User: The target is tRNA threonylcarbamoyladenosine biosynthesis protein TsaE from Clostridia.

Target sequence: MRKEYISKSEEDTINFASQFASKLQLGNIIILSGDLGAGKTKFTQGILKYFNLENEISSPTFTIVNEYTDSTIPIYHFDVYRLADIEEFYAIGGEEYFSKGICIIEWGELLENILPADYIKITINKYLENENYRKIIVETFGNIKL

Starting minibinder: MTREQREKLIRLRARLIRMKAYVDEALERYRRARKGPKRYRRRYENARREYLRLLALYIRRAAAA

Predicted complex (target, then binder):
């Protein structure tokens, strides 16, 4: 499945992500792709808002994974941009999270070759003509049904 | 060790320095909350666990050089 959405503002991105989150289940892996400043973190905020976790979002993270386990389904938010080596991901037990809840992986295309077959890819592209506009592309892989 | 291996080790060390500072800060926030909300404890414990695992990787790589 492939679906496109045109977001006209940060709030629109957050609202779209919240609606998307209503379809998520335990074991879903979402990778977020897009250039720096494209809106990956705003999309993550929208998902967390759906689970009533928006007030727990920390500013800049120095960890690879942040855990949000006070929700009915645990949420694990990864940012893998600064990984120097895939072995760092393995060393922290990164694969252990894939079965424990919903995983949101910013820059997750960098891990695509080691993911399970079933995952969701969200690509967020800036618009050249309007700095507030974003093209959000939702793609499912394997047996994922949204 | 190769140039690539040395560069990876330098970057990992830099990450560990920043993570240690974050772990100390997370512990301080947990203590200031009088060990209240579970999320402060979990954030500290998660950060400490990651730090120790990456430190172990660093030590292993440094010993192999």
């Amino acid at each position: 499945m492939r679906k496109e959405y045109i977001s006209k503002s940060e709030e629109d991105t957050i609202n779209f992500a919240s609606q998307f989150a209503s379809k998520l289940q335990l074991g879903n892996i979402i990778i977020l792709s897009g250039d720096l400043g494209a809106g990956k973190t705003k999309f993550t905020q929208g998902i967390l808002k759906y689970f009533n976790l928006e007030n727990e979002i920390s500013s800049p993270t120095f960890t690879i994974v942040n855990e949000y386990t006070d929700s009915t389904i645990p949420i694990y938010h990864f940012d893998v941009y600064r990984l120097a080596d895939i072995e760092e991901f393995y060393a922290i037990g990164g694969e252990e999270y894939f079965s424990k809840g919903i995983c949101i992986i910013e820059w997750g295309e960098l891990l695509e070759n080691i993911l399970p077959a079933d995952y969701i890819k969200i690509t967020i592209n800036k618009y050249l003509e309007n700095e507030n506009y974003r093209k959000i592309i939702v793609e499912t892989f394997g047996n994922i049904k949204l | 060790m190769t140039r690539e291996q040395r560069e990876k080790l330098i970057r990992l060390r830099a990450r560990l320095i920043r993570m240690k500072a974050y772990v100390d800060e997370a512990l301080e926030r947990y203590r200031r909350a009088r060990k209240g909300p579970k999320r402060y404890r979990r954030r500290y414990e998660n950060a400490r666990r990651e730090y120790l695992r990456l430190l172990a990787l660093y030590i292993r790589r440094a010993a192999a050089a």

Expert: All structures and binding effects discussed here are computed, and none has been measured.

User: The first trial is Lys8Asn+Arg18Pro+Met19Phe, in the binder's first helix. Lys8 forms a salt bridge with target Asp85, Arg18 rests on target Phe62, and Met19 grazes that ring. What happens?

Expert: Predicted binding is much weaker, with no reliable placement on the target. That leaves no contacts to read and no single mutation to blame. The starting design remains the current lead.

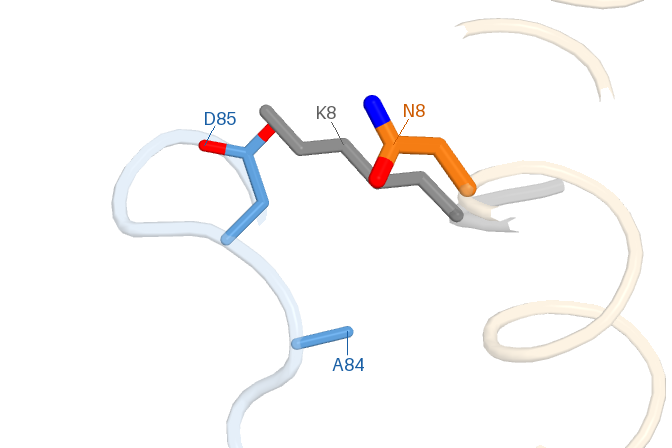
Binder Lys8Asn near target Ala84 and Asp85, with the variant overlaid on the earlier pose, the old side chain gray, the new one orange and target residues blue. Here and below, any dashes link polar atoms that lie close in one sampled model; only those that persist from model to model count as bonds in the text.

User: What about Leu12Phe+Asn46Tyr? Leu12 lies against target Glu88. Asn46, in the second helix, touches target Glu67 and hydrogen-bonds to the Val65 backbone.

Expert: It comes out far behind in the prediction, again without a dependable pose. Either aromatic ring may be too bulky for its site.

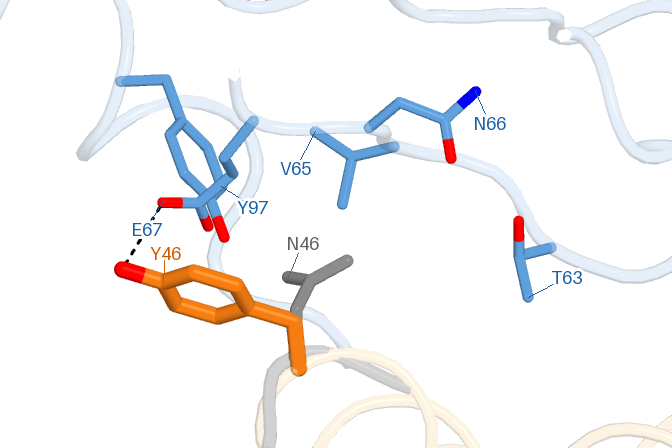
Binder Asn46Tyr near target Val65, Asn66 and Glu67.

User: And Lys8Asn+Met19Phe+Glu50Gln? Glu50 touches target Thr63, Ile64 and Ile92 and hydrogen-bonds to the Ile64 and Val65 backbone.

Expert: This is a poorer predicted binder. Asn8 trades the salt bridge for contact with target Ala84, and Phe19 meets target Thr63. Gln50 still touches target Ile92 but bonds to Tyr97 instead of the backbone, and binder Asn46 also lets go of target Val65. Losing those backbone bonds may be the cost.

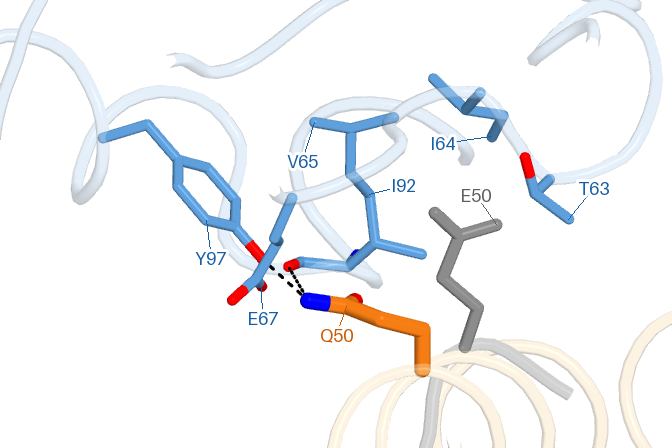
Binder Glu50Gln among target Ile64, Val65, Ile92 and Tyr97.

User: How about Lys8Asn+Arg43Glu+Ala62Val? Besides the Lys8 salt bridge, this affects Arg43's hydrogen bond to the target's Glu56 backbone. Binder Ala62 has no lasting contact.

Expert: The set is predicted to weaken binding. Asn8 only brushes target Ala84 and Asp85, Glu43 bonds to target Ser58, and Val62 stays clear. Removing two positive charges and adding a negative one plausibly suits this acidic surface poorly.

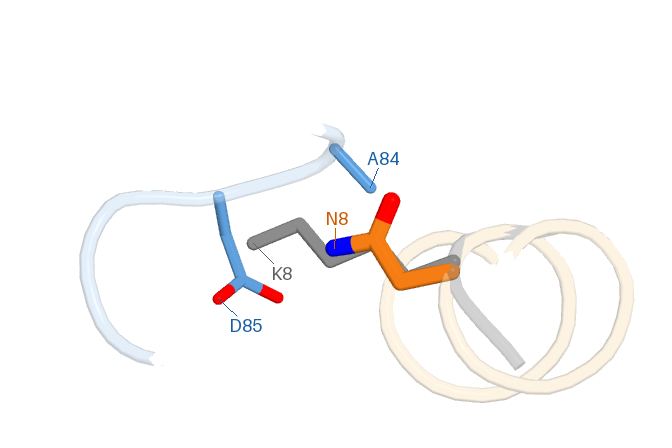
Binder Lys8Asn near target Ala84 and Asp85.

User: Next is Arg11Ile+Leu54Met. Arg11 leans on target Ala84, and Leu54 on target Glu88 and Ile92.

Expert: Predicted binding falls sharply, and the pose is uncertain. Isoleucine lacks arginine's reach and charge, while flexible methionine may fit less snugly than leucine. Either could matter.

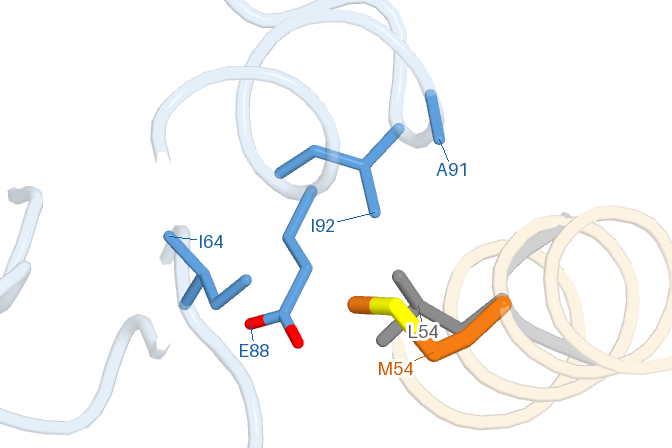
Binder Leu54Met near target Ile64, Glu88, Ala91 and Ile92.

User: What does Glu50Asn+Arg53Phe do? Glu50 holds the backbone of target Ile64 and Val65. Arg53 covers target Ala91 and Ile92 and bonds to the latter's backbone.

Expert: It comes out behind in the prediction. Asn50 bonds to the target backbone at Thr63 and Val65 but no longer reaches Ile92, while Phe53 keeps only the Ile92 packing. Binder Asn46 loses its backbone bond too. Asparagine may be too short to serve both target surfaces.

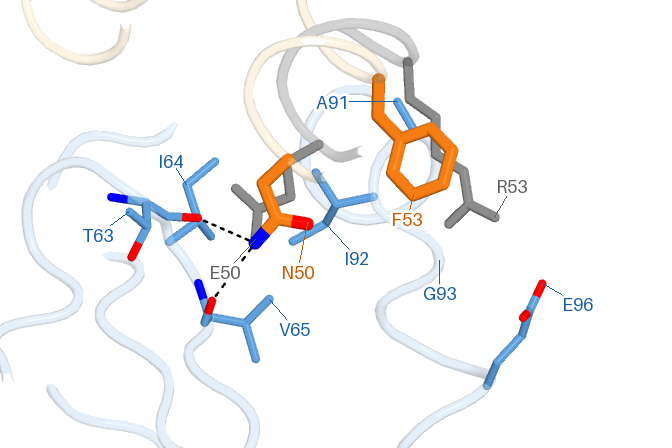
Binder Glu50Asn and Arg53Phe near target Thr63, Val65 and Ile92.

User: Now Met19Phe+Glu50Gln+Arg53Leu. Met19 skims target Phe62, Glu50 bonds to the target backbone, and Arg53 lies over target Ala91 and Ile92.

Expert: Predicted binding is stronger, and this becomes the current lead. Phe19 packs against target Phe62 and Thr63. Gln50 keeps the backbone bonds to target Ile64 and Val65, and both it and Leu53 touch target Ile92. Binder Arg49 gains bonds to target Tyr97 and the Ile92 backbone, and Leu54 reaches target Ile64.

A neutral amide and a leucine probably suit this hydrophobic patch better than two charges. Met19Phe and Glu50Gln fared worse alongside Lys8Asn, so their value seems to depend on their partners.

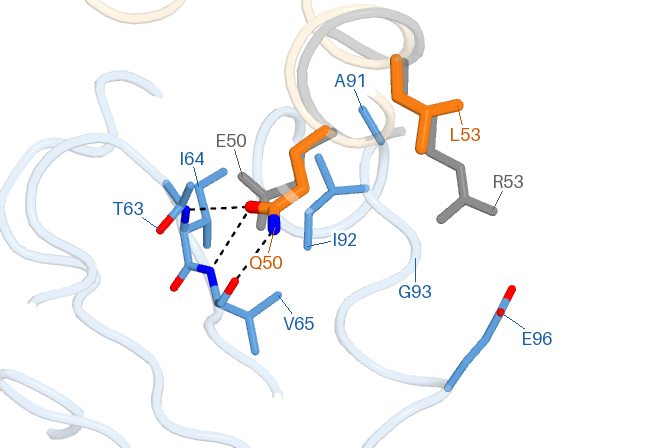
Binder Glu50Gln and Arg53Leu near target Ile64, Val65 and Ile92.

User: What about Arg11Met+Arg15Val? Arg11 touches target Ala84. Arg15 forms a salt bridge with target Glu88 and bonds to the backbone of Phe62 and Arg82.

Expert: It is a far poorer predicted binder, with no trustworthy pose. Valine cannot supply those polar interactions, though losing Arg11 may also contribute.

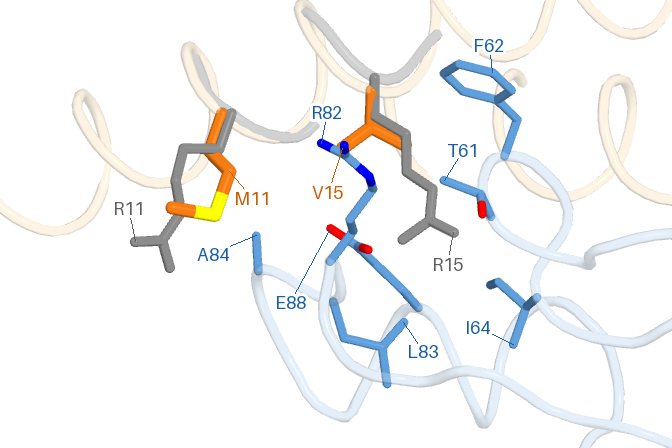
Binder Arg11Met and Arg15Val near target Arg82, Ala84 and Glu88, with the variant overlaid on the earlier pose.

User: And Arg15Lys+Arg18Tyr+Arg39Gly? Arg15 has those same contacts, Arg18 rests on target Phe62 near the like-charged Arg82, and Arg39 pairs with target Glu56 and Asp70.

Expert: The prediction is about level, so the current lead stays. Lys15 preserves the links to target Glu88 and the Arg82 backbone, suggesting that a long, positive side chain is enough. Tyr18 still touches target Phe62, while Gly39 gives up both salt bridges. Relieved repulsion at position 18 might offset that loss.

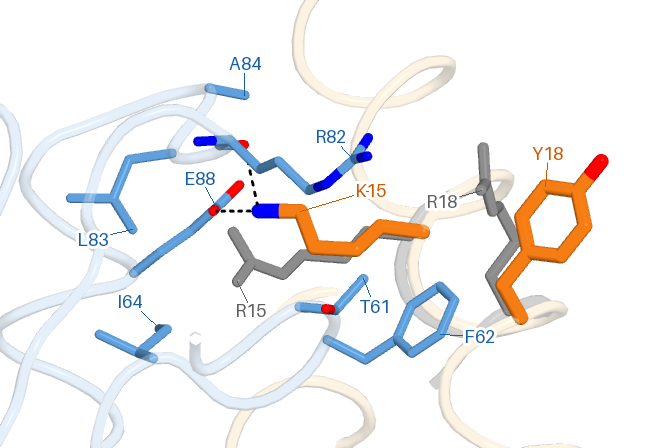
Binder Arg15Lys and Arg18Tyr near target Phe62, Arg82 and Glu88.

User: Next, Tyr22His+Leu53Ala. Tyr22 sits against target Phe62 and Thr63, and Leu53 against target Ile92.

Expert: Predicted binding weakens. His22 keeps only target Phe62, Ala53 still meets target Ile92, and binder Arg15 loses its bond to the target's Phe62 backbone. Both replacements are smaller and probably bury less hydrophobic surface.

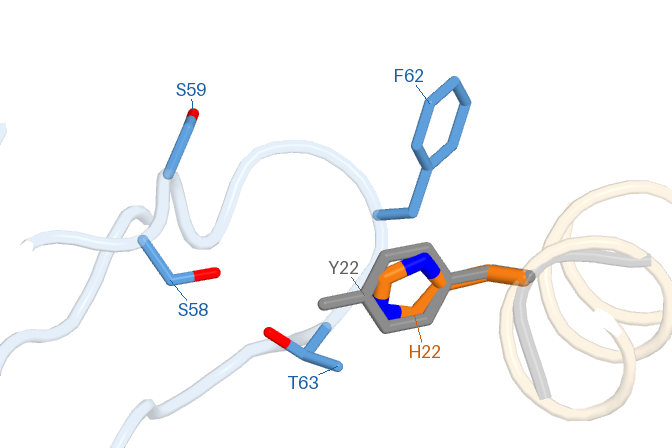
Binder Tyr22His near target Phe62 and Thr63.

User: How does Lys8Asn+Arg18Pro fare on the current lead? Lys8 still pairs with target Asp85, and Arg18 lies on target Phe62, close to Arg82.

Expert: It comes out ahead in the prediction, and both mutations carry forward. Asn8 touches target Ala84, while Pro18 stays against target Phe62 without a charge to repel Arg82. Binder Gln50 gains target Thr63 and Arg61 gains target Glu87, though a few first-helix contacts disappear.

Less repulsion may help, but proline usually strains a helix, and the contacts do not fully explain the gain. This design contains all three mutations from the first trial, so the added Gln50 and Leu53 appear to change what the first helix tolerates.

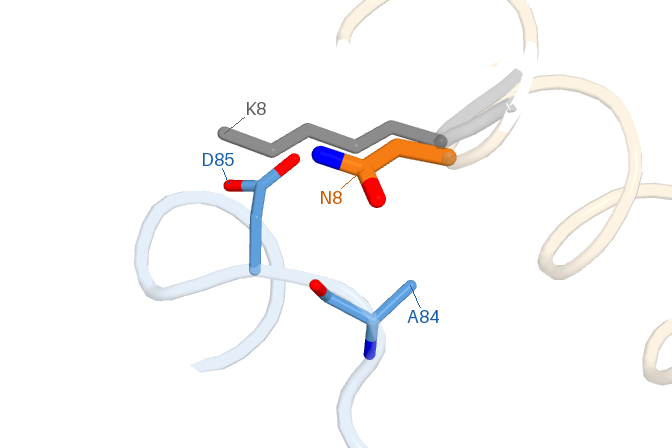
Binder Lys8Asn beside target Ala84 and Asp85.

User: What about Arg15Gly+Arg61Leu? Arg15 holds target Glu88 and the Arg82 backbone. Arg61 pairs with target Asp85 and touches Glu87.

Expert: These are predicted to weaken binding greatly, leaving no reliable pose. Two salt bridges to one acidic region go at once, and glycine may also loosen the helix.

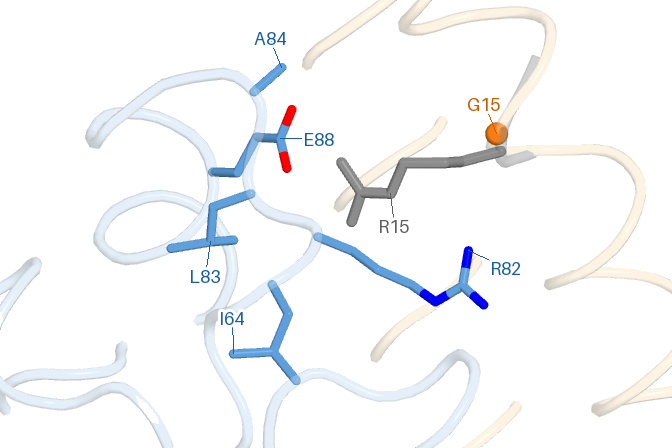
Binder Arg15Gly near target Arg82 and Glu88, with the variant overlaid on the earlier pose.

User: And Phe19Ser+Arg43Tyr? Phe19 covers target Phe62 and Thr63, and Arg43 bonds to the target's Glu56 backbone.

Expert: The pair comes out far behind in the prediction. Tyr43 keeps the backbone bond, but Ser19 hardly reaches target Phe62. Lost aromatic packing is the likelier cause, although position 43 also loses its charge.

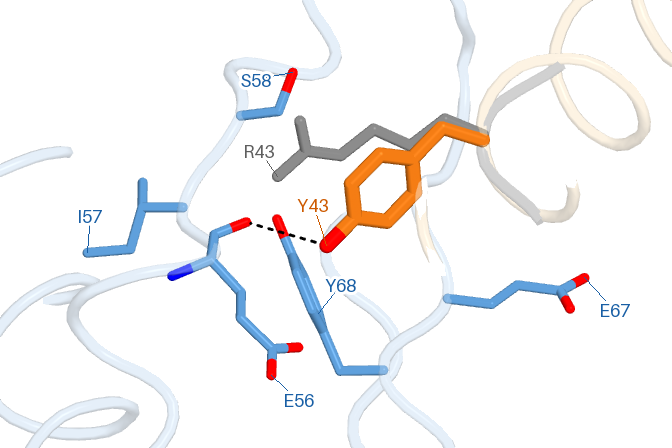
Binder Arg43Tyr near target Glu56, Ile57 and Ser58.

User: Now Tyr44Trp+Leu55Asn, in the second helix. Neither original residue touches the target consistently.

Expert: This is a better predicted binder and becomes the current lead. Neither new residue makes a lasting contact. Binder Leu12 regains target Glu88, and Arg43 loses its bond to the target's Glu56 backbone. These small shifts do not explain the gain, which might arise within the binder's own fold.

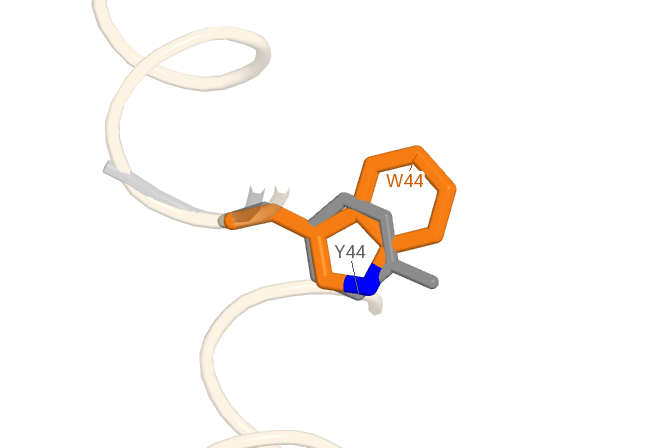
Binder Tyr44Trp, with no target residue close enough to draw.

User: What happens with Leu12Ala+Tyr22Arg? Leu12 touches target Glu88, and Tyr22 touches target Phe62.

Expert: Predicted binding is far weaker. Ala12 loses contact, while Arg22 touches target Phe62 and Thr63 and bonds to Ser58. Binder Asn8 slips off target Ala84, and Phe19 moves from target Thr63 to Ile64. The first helix may be seated less well despite its new contacts.

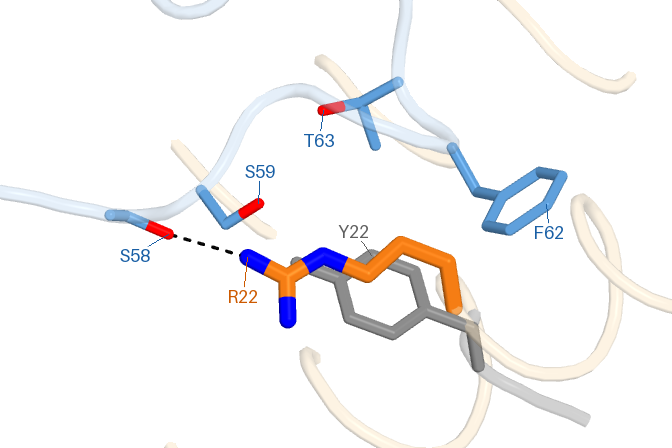
Binder Tyr22Arg near target Ser58, Phe62 and Thr63.

User: How about Arg13Gly+Lys38Asp? Neither binder position has a persistent target contact.

Expert: Predicted binding is essentially unchanged, and the current lead stands. Both positions stay off the interface, which probably explains the tolerance. Binder Leu12 loses target Glu88 at no evident cost.

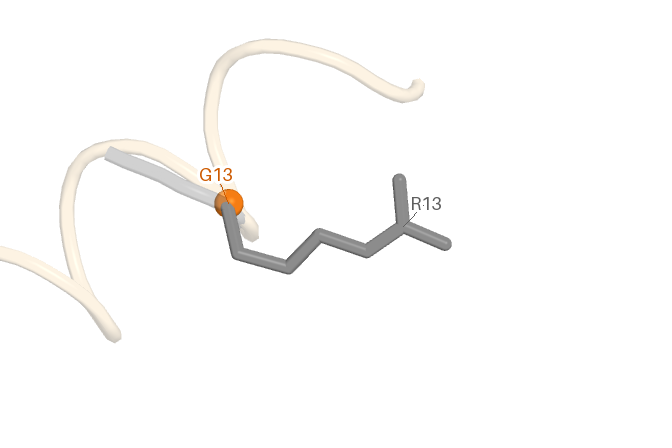
Binder Arg13Gly, with no target residue within drawing range.

User: And Arg43Ile+Arg48Asn? Arg43 now forms a salt bridge with target Glu54, while Arg48 makes no regular contact.

Expert: It roughly ties in the prediction and is not kept. Neither new residue engages the target, so that salt bridge appears dispensable.

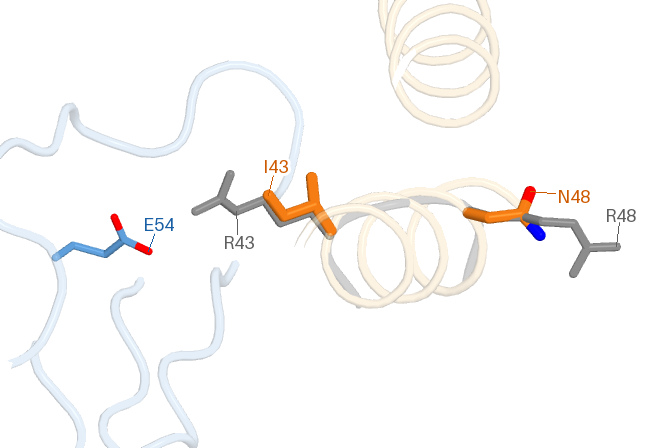
Binder Arg43Ile and Arg48Asn, shown with target Glu54.

User: What about Ala14Glu+Arg31Leu, two first-helix positions without stable target contacts?

Expert: Predicted binding barely moves, so the current lead holds. Both stay clear of the target, suggesting that charge matters little here. Binder Leu12 again leaves target Glu88.

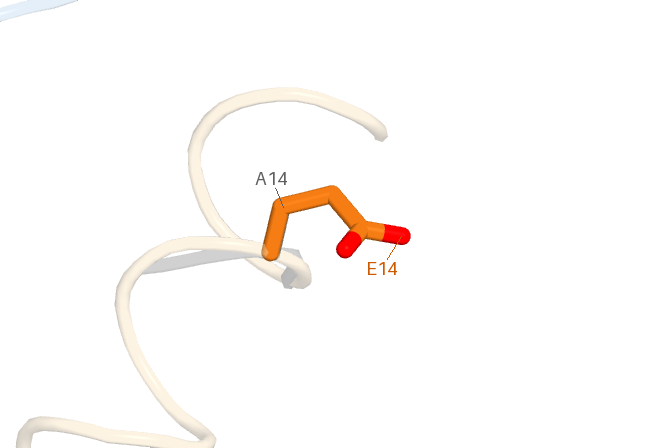
Binder Ala14Glu, with no target residue near enough to show.

User: And Arg42Lys+Ala62Val? Arg42 pairs with target Asp70, and binder Ala62 is off the interface.

Expert: The two designs are about even in the prediction, and the current lead remains. Lys42 keeps the salt bridge and adds a bond to target Thr69, so either positive residue seems to serve. Val62 stays clear, while binder Leu12 and Arg61 lose their packing on target Glu88 and Glu87, respectively.

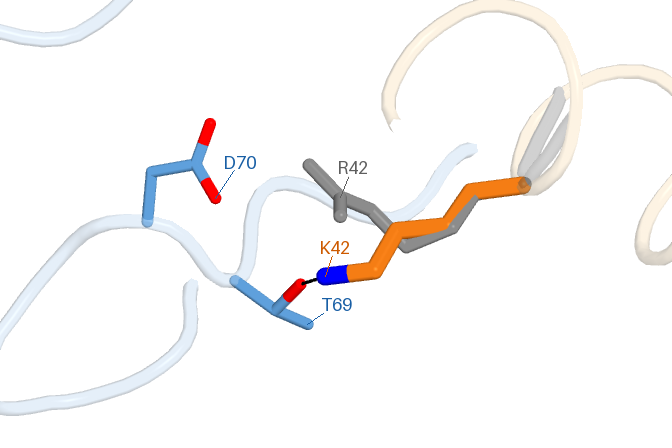
Binder Arg42Lys beside target Thr69 and Asp70.

User: Which design is best overall?

Expert: The one carrying Lys8Asn+Arg18Pro+Met19Phe+Tyr44Trp+Glu50Gln+Arg53Leu+Leu55Asn. It is a far better predicted binder than the start, and its interface is modelled with confidence.

Final sequence: MTREQRENLIRLRARLIPFKAYVDEALERYRRARKGPKRYRRRWENARRQYLLLNALYIRRAAAA

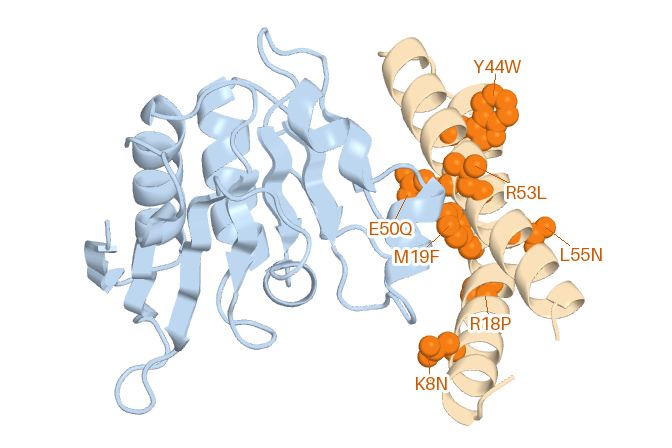
The whole final complex, with the target pale blue, the binder pale orange and side chains that differ from the start as orange spheres.

User: What does this target want from a binder?

Expert: The predictions favor a largely hydrophobic center bordered by positive charges, though mutations always came in groups, so individual roles are inferred. Binder Phe19 and Tyr22 supply aromatic packing around target Phe62, where an uncharged residue at position 18 also fits. Leucines at binder positions 53, 54 and 57 cover the target's Ile64, Ala91 and Ile92. Binder Gln50 and Asn46 offer amides to the target backbone at Ile64 and Val65, with glutamine long enough to touch Ile92 too.

Around that center, the predictions favor arginine or lysine at binder position 15 for target Glu88, and at position 42 for target Asp70. Binder Arg49 and Arg61 pair with target Glu67 and Asp85. Salt bridges from binder positions 8, 39 and 43 appear more expendable.

Changes to avoid, judging by the groups predicted to bind less well, include removing the charge at binder position 15, swapping Arg11 for a hydrophobic residue, shrinking positions 19, 50 or 53, and replacing Leu12, Tyr22, Asn46, Leu54 or Arg61. The predictions also favor retesting mutations as the design changes, since a set that falls behind in one background can come out ahead in another.